Interviewer: The target is S-adenosylmethionine decarboxylase proenzyme from Weeksellaceae: MNPLSSKGLHILLTLETESEDLLLDSKGFLMFTEEILKTREVEIVGVTNHIFENNSFTSAVILKESHLCIHTWPEFKQLTFDVFLCNYTQDNTEKVEQIADEVVQYFKANTIQKHKIYR

The starting nanobody, numbered sequentially along its chain, is: EVQLVESGGGLVQPGRSLTLSCAASGFTVSDYVMGWYRQAPGKQRELVAAIGKNFLVYIDSVRGRFTISRDNAKNSIYLQMNSLRPEDTALYYCARKDYNEGLVTSTEYWGQGTQVTVSS

The two are predicted to dock like this:
Amino acid sequence: MNPLSSKGLHILLTLETESEDLLLDSKGFLMFTEEILKTREVEIVGVTNHIFENNSFTSAVILKESHLCIHTWPEFKQLTFDVFLCNYTQDNTEKVEQIADEVVQYFKANTIQKHKIYR
Amino acid sequence: EVQLVESGGGLVQPGRSLTLSCAASGFTVSDYVMGWYRQAPGKQRELVAAIGKNFLVYIDSVRGRFTISRDNAKNSIYLQMNSLRPEDTALYYCARKDYNEGLVTSTEYWGQGTQVTVSS
């Protein structure tokens, strides 16, 4: 009765930015991520973060109902990002779109590729 | 000693404005993510807005009406509240957000709060 069965939205982005300092600041990105998720009542249940020798980073943020991931390439002034929320207890489609938009704004980015997948 | 002192609350009519202030001592506000929270009677304390080094974040119900800001010279943060509504009535708290090593959650250091009441 209460669980939704509709497919969830998964947004995948390839972004380009002139804000190179943000591509090297994993702590700043993860703090930002917690805040935008908190305002939308999306619960984080785990984080794995790795910082490379050039201070680029890759992170996987495990959410109660799915995940988001990022990988930065400062040598190309680019990053890849994805966010997925299941529609188990509520329709999260708008939240997924809003979170993706917040990330584009955070990086002051131009979108090179954007894919929407329902799964 | 870490202290956060809120001020600027009061009783106002709907549609009016208030500015809340939070003076911090014992730490530098620009080194932390800082936030405003509110708690209405019988409800849980909720985040209203947060300010970090490179971001501002708001809950949807206040976006476009409230503005969080920081004055590093006064070691203070502010919440400009415009177009106030009765549902904004709450005790408002300033908070310093301390993130754990895994960045999974933050814990908050709170002030005493300042009351905002919006009624006719």
């Amino acid at each position: 009765m209460n669980p939704l069965s509709s497919k969830g939205l998964h947004i995948l982005l390839t972004l380009e930015t002139e804000s190179e300092d943000l591509l090297l600041d994993s702590k700043g990105f993860l703090m930002f991520t917690e805040e935008i998720l908190k305002t939308r009542e999306v619960e984080i249940v785990g984080v794995t973060n790795h910082i490379f020798e050039n201070n680029s980073f890759t992170s996987a943020v495990i959410l109660k109902e799915s995940h988001l991931c990022i990988h930065t390439w400062p040598e190309f002034k680019q990053l890849t990002f994805d966010v997925f929320l299941c529609n188990y207890t509520q329709d999260n489609t708008e939240k997924v779109e809003q979170i993706a938009d917040e990330v584009v704004q955070y990086f002051k980015a131009n979108t090179i590729q954007k894919h929407k997948i329902y799964r | 000693e870490v202290q956060l002192v809120e001020s600027g609350g009061g009783l106002v009519q709907p549609g009016r404005s208030l500015t809340l202030s939070c003076a911090a001592s014992g730490f530098t506000v620009s080194d932390y993510v800082m936030g405003w929270y509110r708690q209405a009677p019988g409800k849980q304390r909720e985040l209203v807005a947060a300010i970090g080094k490179n971001f501002l974040v708001y809950i949807d119900s206040v976006r476009g009406r409230f503005t969080i800001s920081r004055d590093n010279a006064k070691n203070s943060i502010y919440l400009q509240m415009n177009s106030l509504r009765p549902e904004d009535t709450a005790l408002y708290y300033c908070a310093r957000k301390d993130y754990n090593e895994g960045l999974v959650t933050s814990t908050e250091y709170w002030g005493q709060g300042t009351q905002v009441t919006v009624s006719s």

Designer: All structures and binding effects here are computed predictions rather than measurements.

Interviewer: In the binder's CDR2, F55 rests against target M31, F32, E35 and Y106. What does F55V do?

Designer: The modelled interface deteriorates. The binder shifts, valine lies against target G28 instead, and binder L47 loses target K38. Valine is probably too small to cover this helical surface.

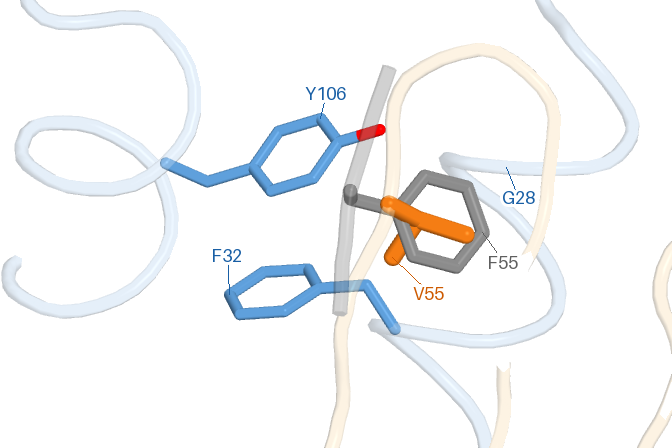
F55V near target G28, F32 and Y106, with the old binder overlaid on the new pose (old side chain gray, new orange, target blue). These views use one predicted model apiece and draw its polar contacts as dashes; some don't hold up in repeat predictions, and the text doesn't count them.

Interviewer: In CDR3, T105 only grazes target E34. What about T105R?

Designer: It is predicted to improve binding and becomes the reference. Arginine also just grazes E34, so the contacts don't explain the gain.

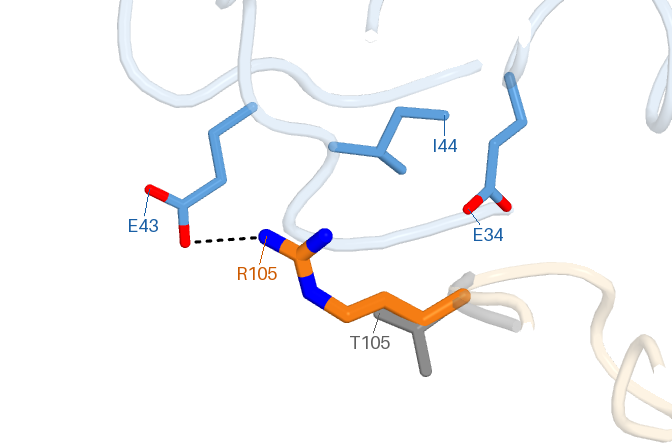
T105R with target E34, E43 and I44.

Interviewer: Binder L103 leans on target K27 and L30. How does L103G fare?

Designer: The calculation favors it, so it joins the reference. G103 makes a backbone-to-backbone hydrogen bond with target M31, binder V104 reaches target L30, and binder R105 hydrogen-bonds to target E34 and the V45 backbone. Removing the side chain may let the loop settle closer.

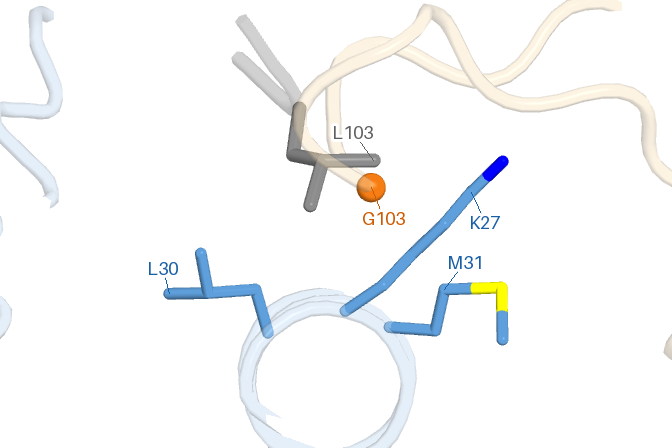
L103G with target K27, L30 and M31.

Interviewer: With R105 now bonded to target E34 and V45, what happens with R105S?

Designer: It is predicted to impair binding. Serine hydrogen-bonds to target E34 and K38, but the V45 bond goes, as does binder G103's bond to target M31. Reaching the target's strand seems more valuable than bonding nearby.

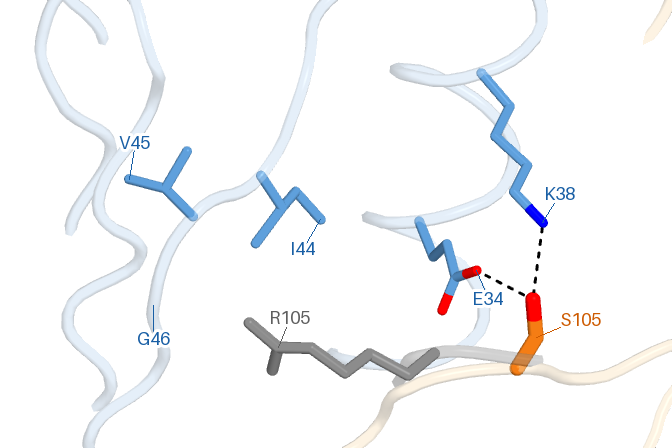
R105S with target E34, K38, I44, V45 and G46.

Interviewer: Binder K97 forms a salt bridge with target E35, close to target K38, while binder G102 brushes target L30. Suppose K97R and G102R come together?

Designer: The pair is strongly disfavored, and no reliable binding pose emerges. Either arginine might crowd the interface, but neither can be blamed individually.

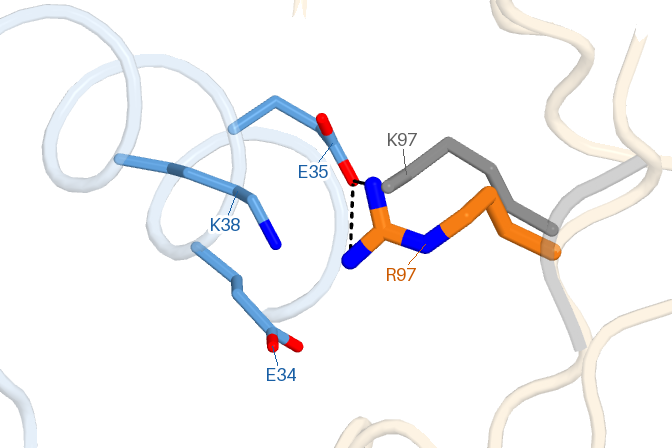
K97R with target E34, E35 and K38.

Interviewer: Binder S106 hydrogen-bonds to target E34 and K38. What does S106Y do?

Designer: It is predicted to be harmful. Tyrosine finds no lasting contact, and binder E108 loses its salt bridge to target K38. Serine's small hydroxyl group probably fits among these charges where a ring cannot.

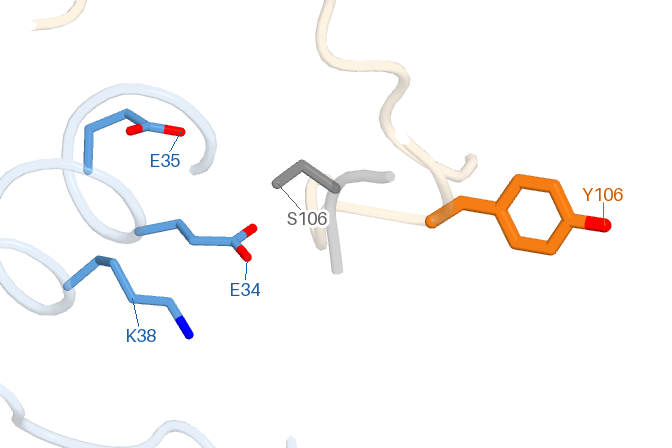
S106Y with target E34, E35 and K38.

Interviewer: In CDR2, V57 nestles against target F32, E35, I36 and T39. And V57H?

Designer: The modelled interface deteriorates sharply, and the binder cannot be placed with confidence. Histidine is likely too large and polar for this mostly hydrophobic patch of helix.

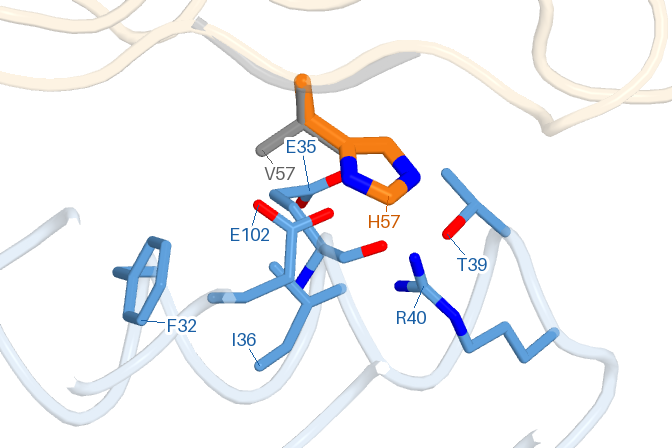
V57H overlaid on the earlier pose, with target F32, E35, I36 and T39.

Interviewer: Binder A50 makes only glancing contact with target E35. How does A50N turn out?

Designer: The calculation disfavors it. Asparagine hydrogen-bonds to E35, but binder V57 loses target F32 and I36, and binder I59 loses target T39. The new bond apparently costs more in neighboring packing than it returns.

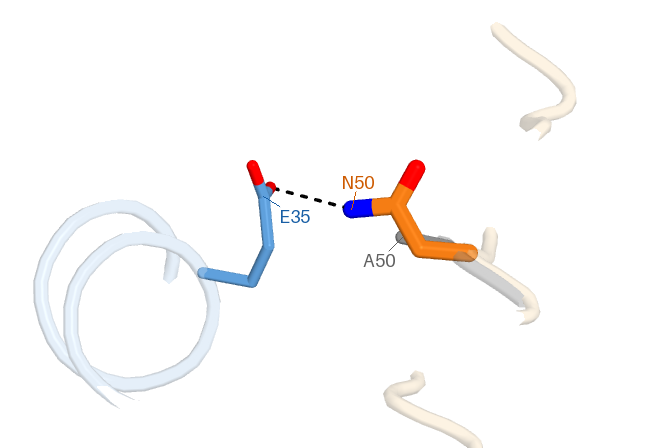
A50N with target E35.

Interviewer: S30, in CDR1, has no consistent contact with the target. What about S30E?

Designer: It is predicted to be harmless, with no real gain, so the reference stays. Glutamate finds no partner either, presumably because it lies too far away.

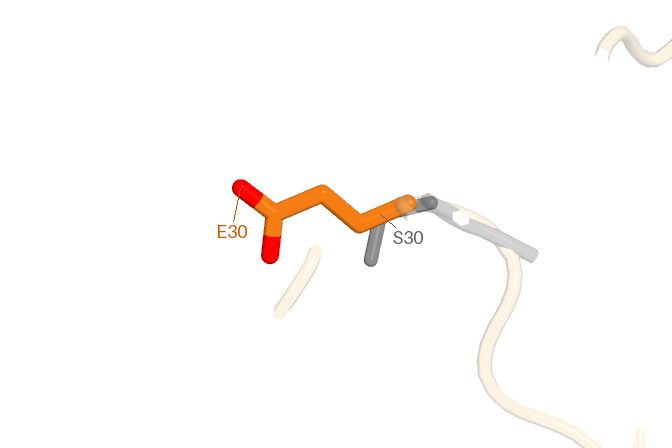
S30E, with no target residue near enough to draw.

Interviewer: Binder Y99 lies against target M31 and E34 and hydrogen-bonds to E35. Binder V104 touches target L30 and V47. What comes of Y99V with V104K?

Designer: Together they are predicted to impair binding severely, leaving no trustworthy pose. Losing the aromatic ring or putting a charge on a hydrophobic patch could each be responsible; this design doesn't separate them.

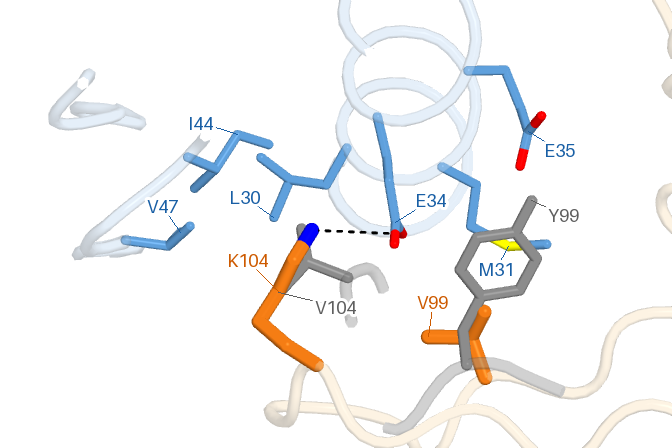
Y99V and V104K with target L30, M31, E34, E35, I44 and V47.

Interviewer: Binder E108 has that salt bridge to target K38. What does E108D do?

Designer: The modelled interface deteriorates. Aspartate holds no steady contact, and although binder N100 gains a bond to target K27, binder G103 loses its bond to target M31. The charge is unchanged, so the shorter reach is the likely cause.

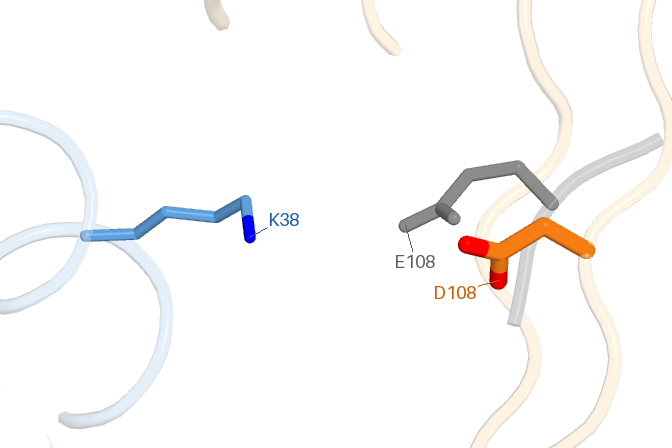
E108D with target K38.

Interviewer: And G103E, at the glycine whose backbone bonds to target M31?

Designer: It is disfavored. The bond disappears, glutamate finds no stable partner, and binder V104 slides from target L30 and V47 to I44 and V45. Since glycine also beats leucine, the loop seems to sit best without a side chain here.

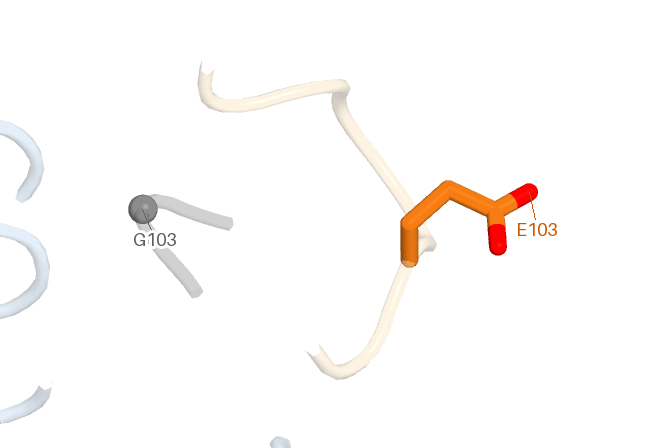
G103E with the old binder overlaid on the new pose and no target residue near enough to draw.

Interviewer: Next door, G102 just brushes target L30. How does G102T fare?

Designer: Predicted binding is essentially unchanged, and the reference stays. Threonine skims target S26, K27, L30, V47 and N49, while binder V104 loses target L30 and binder R105 loses target V45. Light gains may offset those losses.

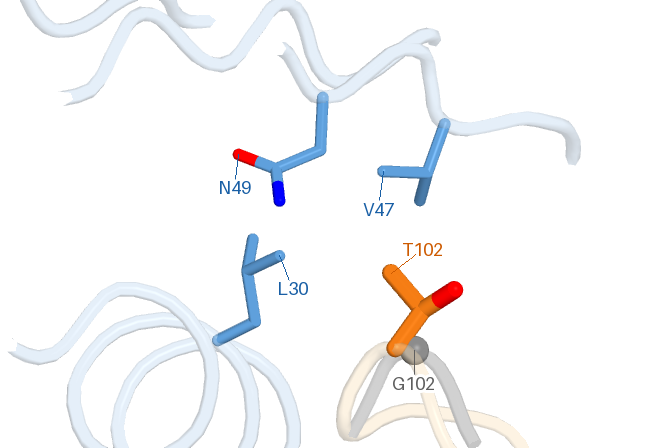
G102T with target L30, V47 and N49.

Interviewer: What if G102D, at that same spot, is paired with R105Y, replacing the arginine bonded to target E34 and V45?

Designer: The modelled interface improves, and both mutations enter the reference. Y105 keeps the backbone bond to target E34, packs against I44 and hydrogen-bonds to the G46 backbone. D102 only skims target S26, K27, L30 and N49. The ring may suit the strand, and aspartate may complement K27, but neither mutation can be credited alone.

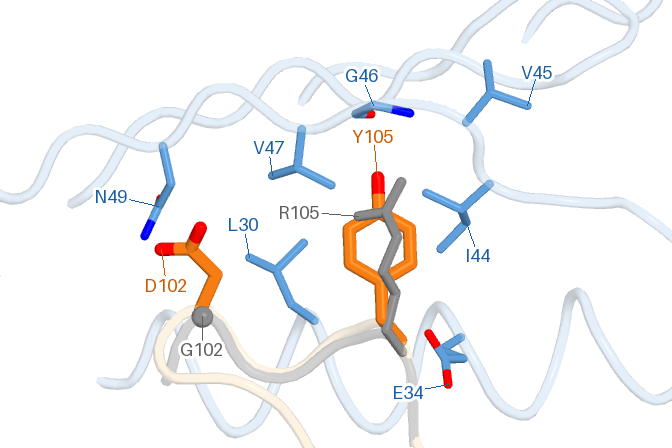
R105Y and G102D with target L30, E34, I44, G46 and N49.

Interviewer: Take F55S with Y105M. F55 covers target M31, F32, E35 and Y106, and Y105 holds target E34, I44 and G46. What happens?

Designer: The calculation strongly disfavors this design and gives no dependable pose. Removing aromatic rings from both CDR2 and CDR3 probably strips away too much packing, though each mutation's share is unknown.

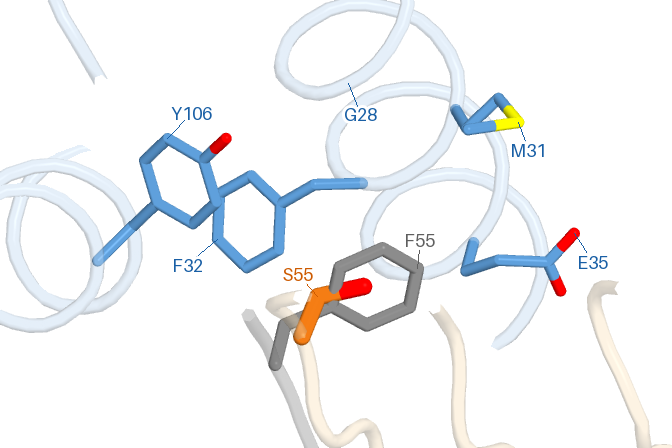
F55S overlaid on the earlier pose, with target G28, M31, F32, E35 and Y106.

Interviewer: What about F55Y alone, on that same patch?

Designer: It is predicted to be very harmful. Tyrosine keeps target F32 and Y106 but loses M31 and E35. Binder V33 also loses target M31, and binder N54 loses target L22. With valine disfavored too, the site seems to need a ring while tolerating an added hydroxyl poorly.

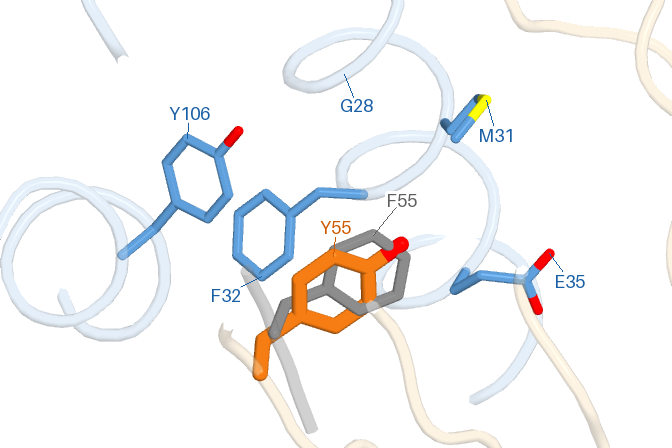
F55Y with target G28, M31, F32, E35 and Y106.

Interviewer: Binder Y105 spans from target E34 to I44 and G46. What does Y105S do?

Designer: The modelled interface deteriorates markedly. Serine bonds to E34 but leaves the strand, and hydrogen bonds from binder G103 to target M31 and binder D60 to target Q98 vanish. As with R105S, serine looks too short.

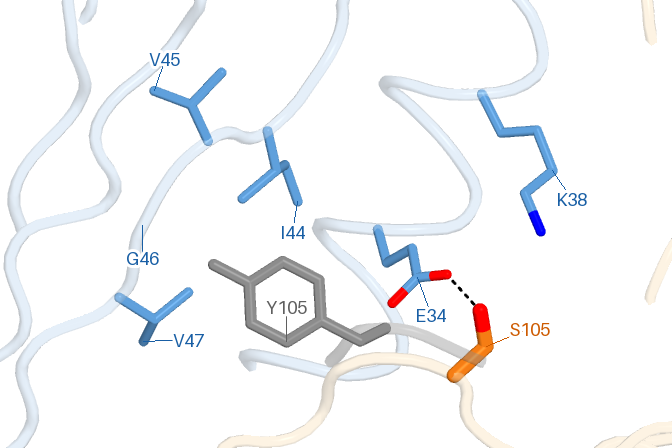
Y105S with target E34, K38 and I44 through V47.

Interviewer: And Y105P, starting from those same tyrosine contacts?

Designer: It is predicted to impair binding greatly. Proline merely rests on target E34, binder S106 loses its backbone bond to that residue, and binder G103 and V104 lose target M31 and V47, respectively. Proline has no backbone NH to donate, and its rigid ring probably distorts the loop.

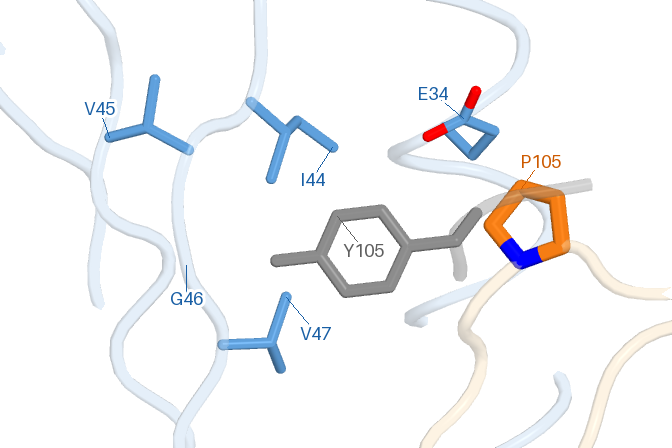
Y105P with target E34 and I44 through V47.

Interviewer: Which design comes out best overall?

Designer: The one carrying G102D, L103G and T105Y relative to the start. Its interface is confidently modelled, and its predicted binding is far better. Its sequence is: EVQLVESGGGLVQPGRSLTLSCAASGFTVSDYVMGWYRQAPGKQRELVAAIGKNFLVYIDSVRGRFTISRDNAKNSIYLQMNSLRPEDTALYYCARKDYNEDGVYSTEYWGQGTQVTVSS

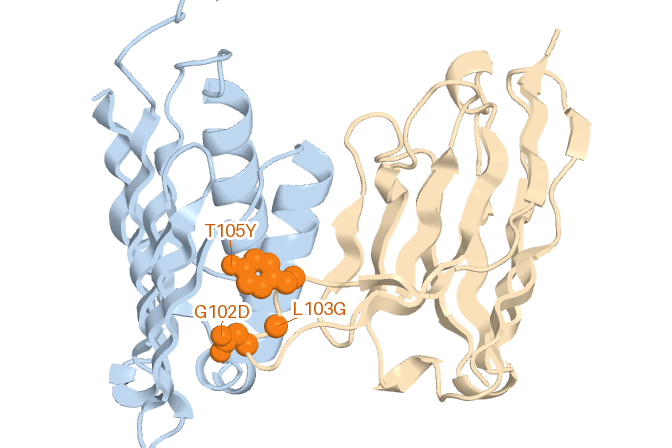
The final complex, with the target pale blue, the binder pale orange and the side chains changed from the start as orange spheres.

Interviewer: So what does this target want from a binder?

Designer: The predictions favor closely fitted hydrophobic side chains against the target helix from M31 to T39, especially phenylalanine at binder position 55 and valine at 57. That helix's charged E34, E35 and K38 are met by binder K97, Y99, a small hydroxyl-bearing S106, and E108, whose length appears to matter.

In CDR3, they also favor glycine at 103 and a large residue at 105 that reaches the target's strand around I44, with the best result from tyrosine alongside D102. Between them, binder V104 supplies hydrophobic contact with target V47. Binder positions 30 and 102 show some tolerance.

They disfavor shrinking F55 or giving it a hydroxyl, putting larger polar residues at 50, 57 or 106, shortening E108, and placing serine or proline at 105. An added hydrogen bond is not predicted to help when the surrounding packing is lost.